Editing a minibinder against an Actinomycetes integrase

The target was an integrase from Actinomycetes, possibly a single domain of it: MSSITPYQTKAGRRWQVQYTKPDGSRSRKRGFPTKAAATAWEQDQGHARRAGSWVDPAREKTTVSEIGTRWLAAQTHLKPSTAAVTDQAWRLRVKPMWGHREVGSLRPSEIQEWIASLNVSGSTARRAHACLAQVLDMAIADGCLVKNPARGLKLPRRSKAVKVYLTMEQVRAMADQCSVKSEIVWLLATSGIRWSELAGLQVRDLDLGRRRAHLQRAAVTVNGKVEIGTLKSHEARTVAIPRFVCNMLEPLIEGKPKSAWVWERVPGEPMKLQGSGSWFHGARDRAMAADPNFPRVTMHGLRHVAAGLLVSAGASVKVVQRQLGHSSAAMTLDVYADLFDGDLDAVADTMEEIHNGLGAVQSAVTQPKAA

The starting binder, our first incumbent, was: MKKFKHKLTAEELEKMYKKQGLSYDIMLELFKYVLNGDEESYEKYKEKHPDEVEAFEKLAEEILEYFEKNR

Structure prediction before any mutation:
């Protein structure tokens, strides 16, 4: 199966190993300074084949950049926005740091240090890690690597909007600080609709006599421009609106065509996503100044406020799911995070520590926590 | 938030996800997306691994039923 033979170089006698790969093809490794070194290497290869951990010595020299280029080209199924984020993670984070490295040379500790050294948000760091991990998964599939050194690492917590809950009194306090558009604060905080869904409301969508809004489209701000999109069938829904909010909406639609936007930036155009310096940020800042216990809420955070108020009012899980337009039970779990908060975070951290400890020691053959 | 009698323990969660045929790694990955509100990553995972996400959705349904029954 293998042979060890001498050959001559300008620097003197060297030794080579001719061997059979697991697929039955022949290969060789040259340049051993002694017969003993060649023998030791040949024995290690034989041991690795029997253990199921063999990697072709030539393929071990494949660089992260070589695999990453193939991996990125294979991402043809991605939506344009996802493709852009994927390309950014590769081009800006992974390739500059790891692209020149041989895939077999990467150590988990180096990758952990790299993640910790990224001066970016936790979400950006996680995307960079996920990109590297997927590239190295492809290296495994291509026979260049046995175990993925990027898997099982401790990752930074995601940078996410702090979960903010407001009491009804705090919602009122913020709305009272609005010089304009206080009805938007109330509608978002009591109905749980998304900003883009609110911005996409037309007069025909409001049935205020029945205290309902029919959500059929979203007005999404992309690169400073508003794009109108039809909601998917599972997202299109009817939401309940409190009577007092309906009363605030009536003057906004009185005398308008059925096709008119409920809120317009200029005649004929829906609102854009509210940025810094907006009426919303002004009202929030005044509410925070008036009450040291008033949390820093965002426009998107008012949807979470609505979820909390629904639960506090005794709404069933099904009512919450329907009102928020959750297509899946998994998305509704976040509404009940208080039943996980602290306890579940500690459990998840403990499970992750066990996984990382076992995964750092174990080969790819056995998952540490696979039941 | 409204008082609930029982919080979900790790042992209860383990029984639930094993019943659905999920591995620890898959369960943990999907929980990270969901509890951080990362809908984009969740939908991306669903496109690649629809059978794993279907099992996770059944897990989520069971957890939500648990909370509803233990109000």

Every structure and binding outcome here was predicted by computer, not measured.

1. The first design carried L28G and A60D, and the predicted effect was strongly unfavorable for binding. Binder L28 had rested against target A348 and E352, and binder A60 against target A329, A330 and L333. Afterward, the binder could not be placed reliably. Glycine may have loosened its helix, or aspartate may have put charge into a snug, nonpolar spot.

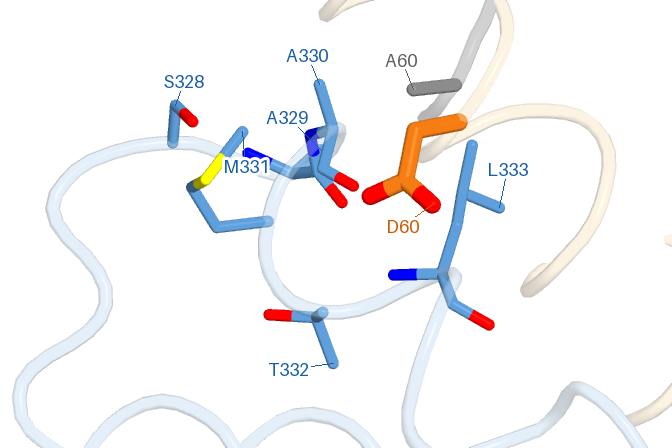
A60D is shown beside target A329, A330 and L333, with the old side chain gray, the new one orange and target residues blue. These views use one predicted model apiece and draw its polar contacts as dashes; the text follows the consensus of the predictions, so the two can differ.

2. The E47V and E68A edits seemed to hurt predicted binding badly. Binder E47 had no lasting partner, whereas E68 had leaned on target S316 and V317. Trimming away that contact could explain why no dependable complex emerged, though valine's poor fit in helices might also have contributed.

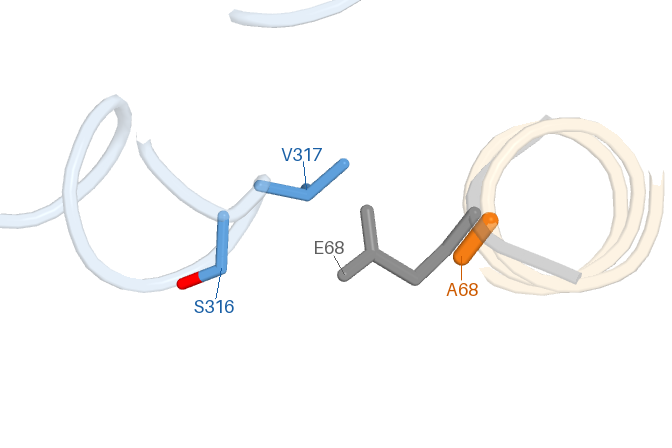
E68A appears with target S316 and V317.

3. If K7P and A10Y were made, the prediction said, binding would probably be severely compromised. Binder K7 had only grazed target D338, L339 and D341, and binder A10 had brushed target M351. Such faint contacts did not explain why the binder's placement became uncertain.

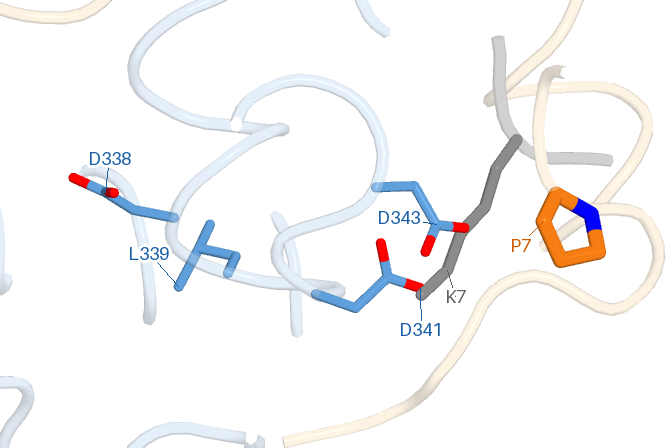
K7P is drawn near target D338, L339 and D341.

4. When you made Y24N and A60R, computed binding went down sharply. Binder Y24 had hydrogen-bonded to the backbone of target M351 and E352 and lain against M351, H355 and K369. No clear arrangement survived. Asparagine was perhaps too short to cover that patch, while arginine at binder position 60, like aspartate earlier, brought bulk and charge to close quarters.

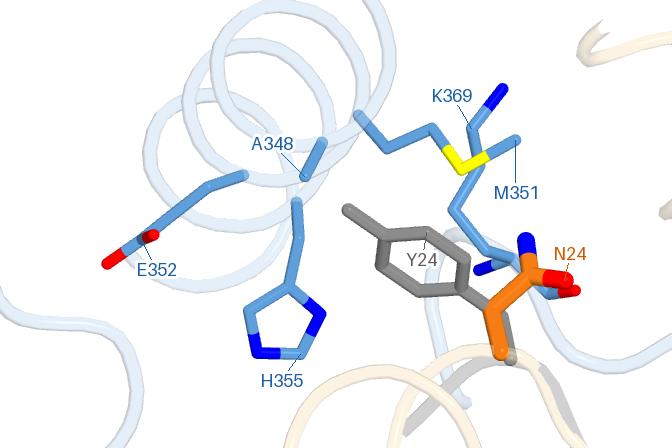
Y24N is shown with target M351, E352, H355 and K369.

5. The E39Q and E40T design was predicted to bind about as well as the incumbent, which stayed. In the binder's third helix, E39 had touched target M331, and E40 had skimmed target T82 and R127. Neither replacement held a steady contact, suggesting that these glutamates had contributed little.

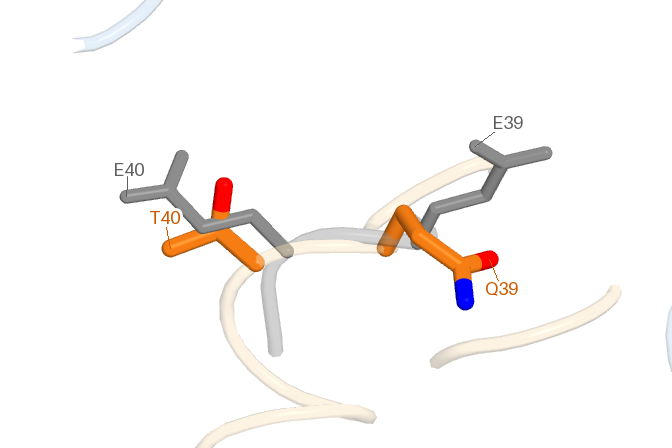
E39Q and E40T are shown, with no target residue close enough to draw.

6. Next came A10N and M27F, with a predicted effect favorable for binding. In the binder's first helix, N10 settled against target D341, replacing alanine's glancing contact with target M351. Binder position 27 had no steady target partner before or after, and binder L35 lost its contact with target L344. The new asparagine contact may have helped, or phenylalanine may have firmed up the fold. Both edits went forward in the new incumbent.

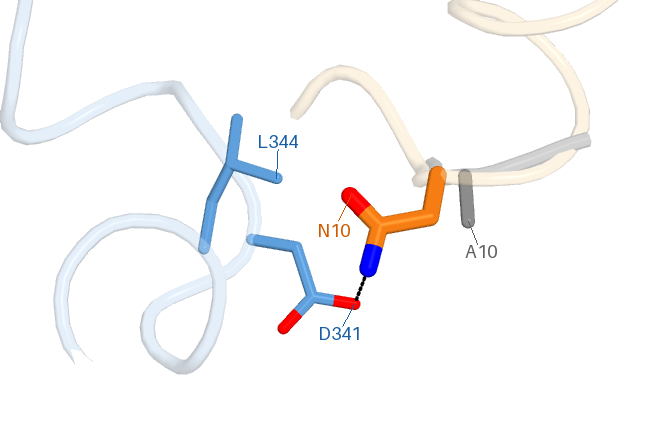
A10N appears beside target D341 and L344.

7. The L13R and E14D edits appeared to do great harm to modelled binding. Binder L13 had lightly touched target F340 and L344, while E14 had no regular partner. The complex became uncertain, perhaps because arginine brought charge near that oily patch, or because aspartate weakened the first helix.

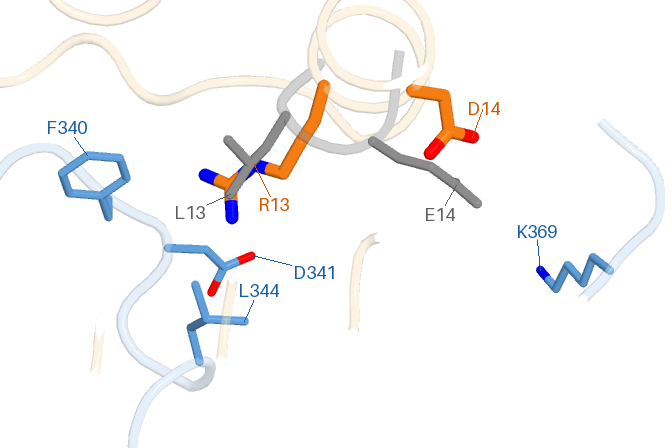
L13R and E14D are drawn with target F340, D341, L344 and K369.

8. Were F31W and E57L made, binding would be expected to suffer greatly. Binder F31 had nestled against target F340 and L344, and binder E57 had hydrogen-bonded to target S328 and the backbone of A329 and A330. Leucine's side chain could not supply those bonds, and tryptophan may have been too bulky. Either could explain the lack of a trustworthy placement.

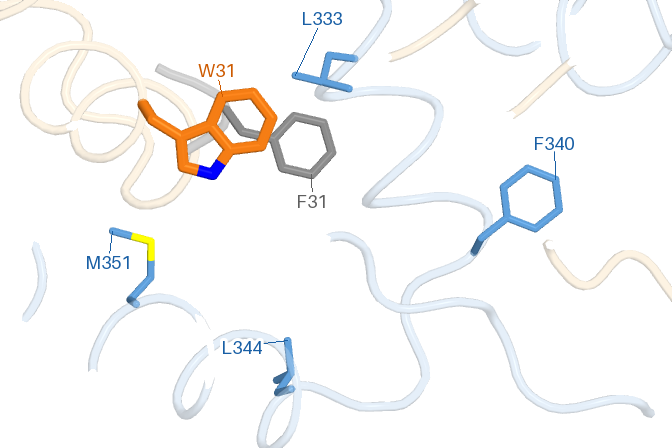
F31W is shown among target L333, F340, L344 and M351.

9. When you made K2E and F31M, predicted binding roughly stayed put. Binder position 2 had no stable contact either way. Binder M31 kept phenylalanine's partners, target F340 and L344, and added L333, while binder M1 reached target V335. The extra contacts brought no clear gain, so neither edit was kept.

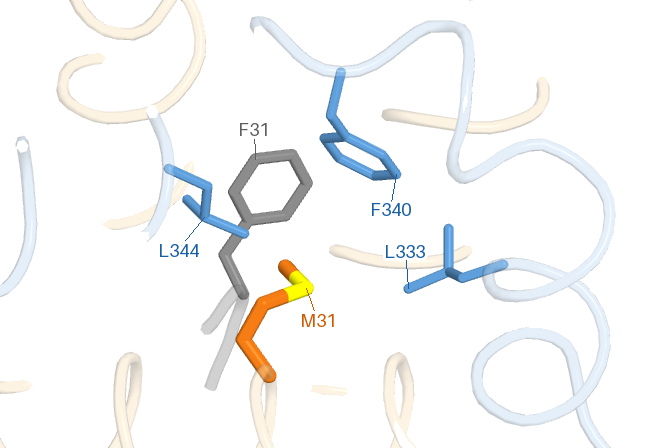
F31M appears with target L333, F340 and L344.

10. The I63V and F67L design was a far weaker predicted binder than the incumbent. In the binder's fourth helix, V63 still met target L333 and F340, while binder L67 kept target Y336 and L339 but lost F340. The smaller side chains probably filled this hydrophobic surface less well, and a new backbone hydrogen bond from binder L35 to target K163 did not compensate.

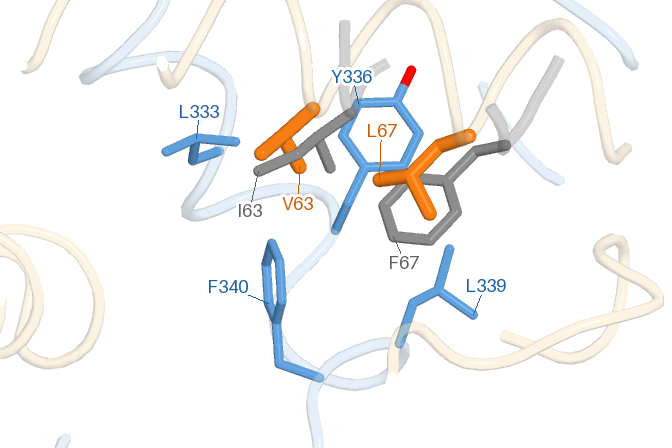
I63V and F67L are drawn against target L333, Y336, L339 and F340.

11. For L28Q and E39Q, the computed effect was about neutral, and the incumbent stayed. Binder Q28 lay against target A348 just as leucine had, and binder position 39 still only grazed target M331. Position 28 apparently tolerated a polar side chain of similar size.

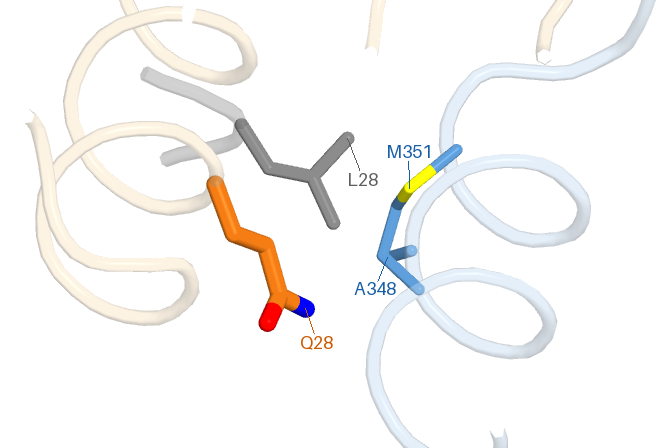
L28Q is shown beside target A348 and M351.

12. The K7Y and F31V edits seemed to hurt predicted binding. Binder K7 had by now settled on target L339, which tyrosine hardly reached. Binder V31 lost target F340 and barely met L344, and binder V34 lost target L333. Valine was plausibly too short for position 31, though either edit could have been responsible.

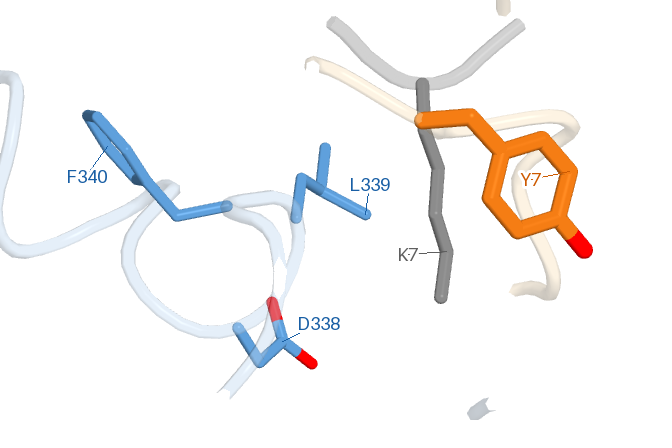
K7Y appears near target D338, L339 and F340.

13. If K3D and F31M were made, binding would probably be improved, according to the prediction. Binder D3 gave up lysine's contact with target S312, and binder M31 again added target L333 to F340 and L344. The backbone of binder L35 hydrogen-bonded to target K163, and binder E39 closed onto target M331. Since F31M had been neutral alongside K2E, methionine alone could not be credited. This design became the incumbent.

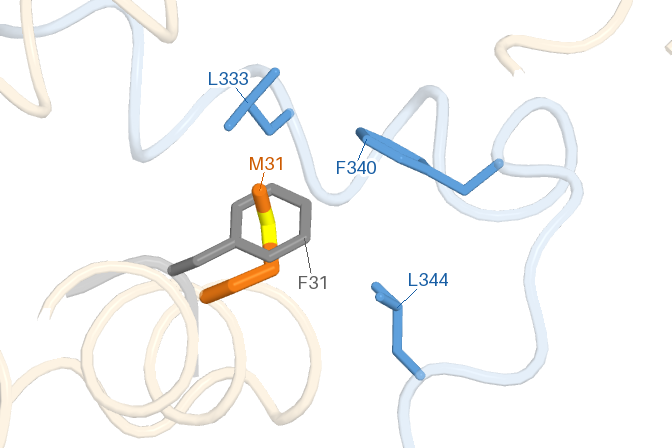
F31M is drawn among target L333, F340 and L344.

14. When you made V34A and E39K, predicted binding went up, and both edits were kept. Binder A34 retained valine's partners, target A330 and L333. Binder K39 still touched target M331 but added a hydrogen bond to H234 and a salt bridge with E235. Binder L35 gained target L333, while binder E57 and A60 each lost a contact with target A330. Designs with glutamine at position 39 had been neutral, so positive charge plausibly mattered, although alanine's share was not isolated.

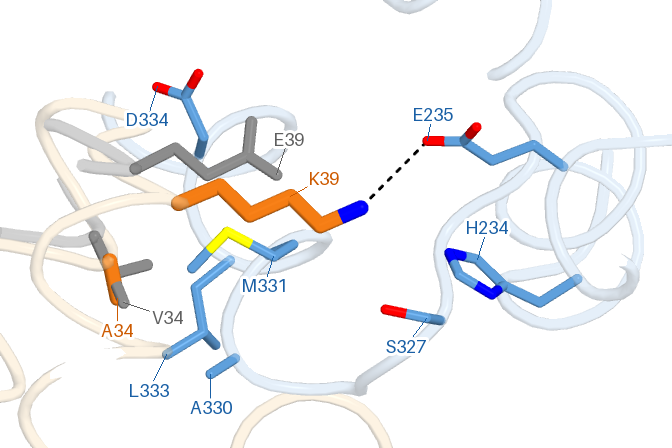
V34A and E39K are shown with target H234, E235, A330, M331 and L333.

That last design was the best overall, predicted to bind far better than the start. It carried K3D, A10N, M27F, F31M, V34A and E39K: MKDFKHKLTNEELEKMYKKQGLSYDIFLELMKYALNGDKESYEKYKEKHPDEVEAFEKLAEEILEYFEKNR

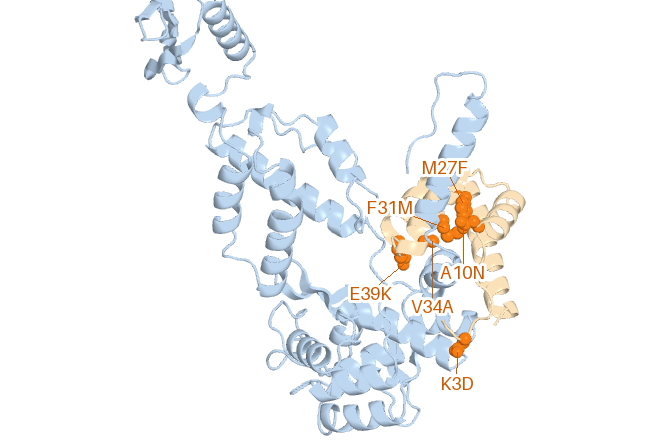
The whole final complex is shown with the target pale blue, the binder pale orange and side chains that differ from the start as orange spheres.

So what did this target want? The predictions favored nonpolar cover over target L333, Y336, L339, F340 and L344, supplied by binder F4, L8, L13, M31, L35, I63, L64 and F67. They favored methionine or phenylalanine at binder position 31, and small residues at 34 and 60, close against the target helix bearing A329 and A330. Around that core, the favored design had binder E57 hydrogen-bonding to target S328 and A329, binder E68 against target S316 and V317, and binder K39 opposite target E235.

The predictions disfavored designs that put charge at binder position 13 or 60, shrank 63 and 67 together, placed tryptophan or valine at 31, or removed the glutamate at 57 or 68. Designs with proline at 7, asparagine at 24 or glycine at 28 also fared poorly. Because the edits came in pairs, each single-position preference remained an inference.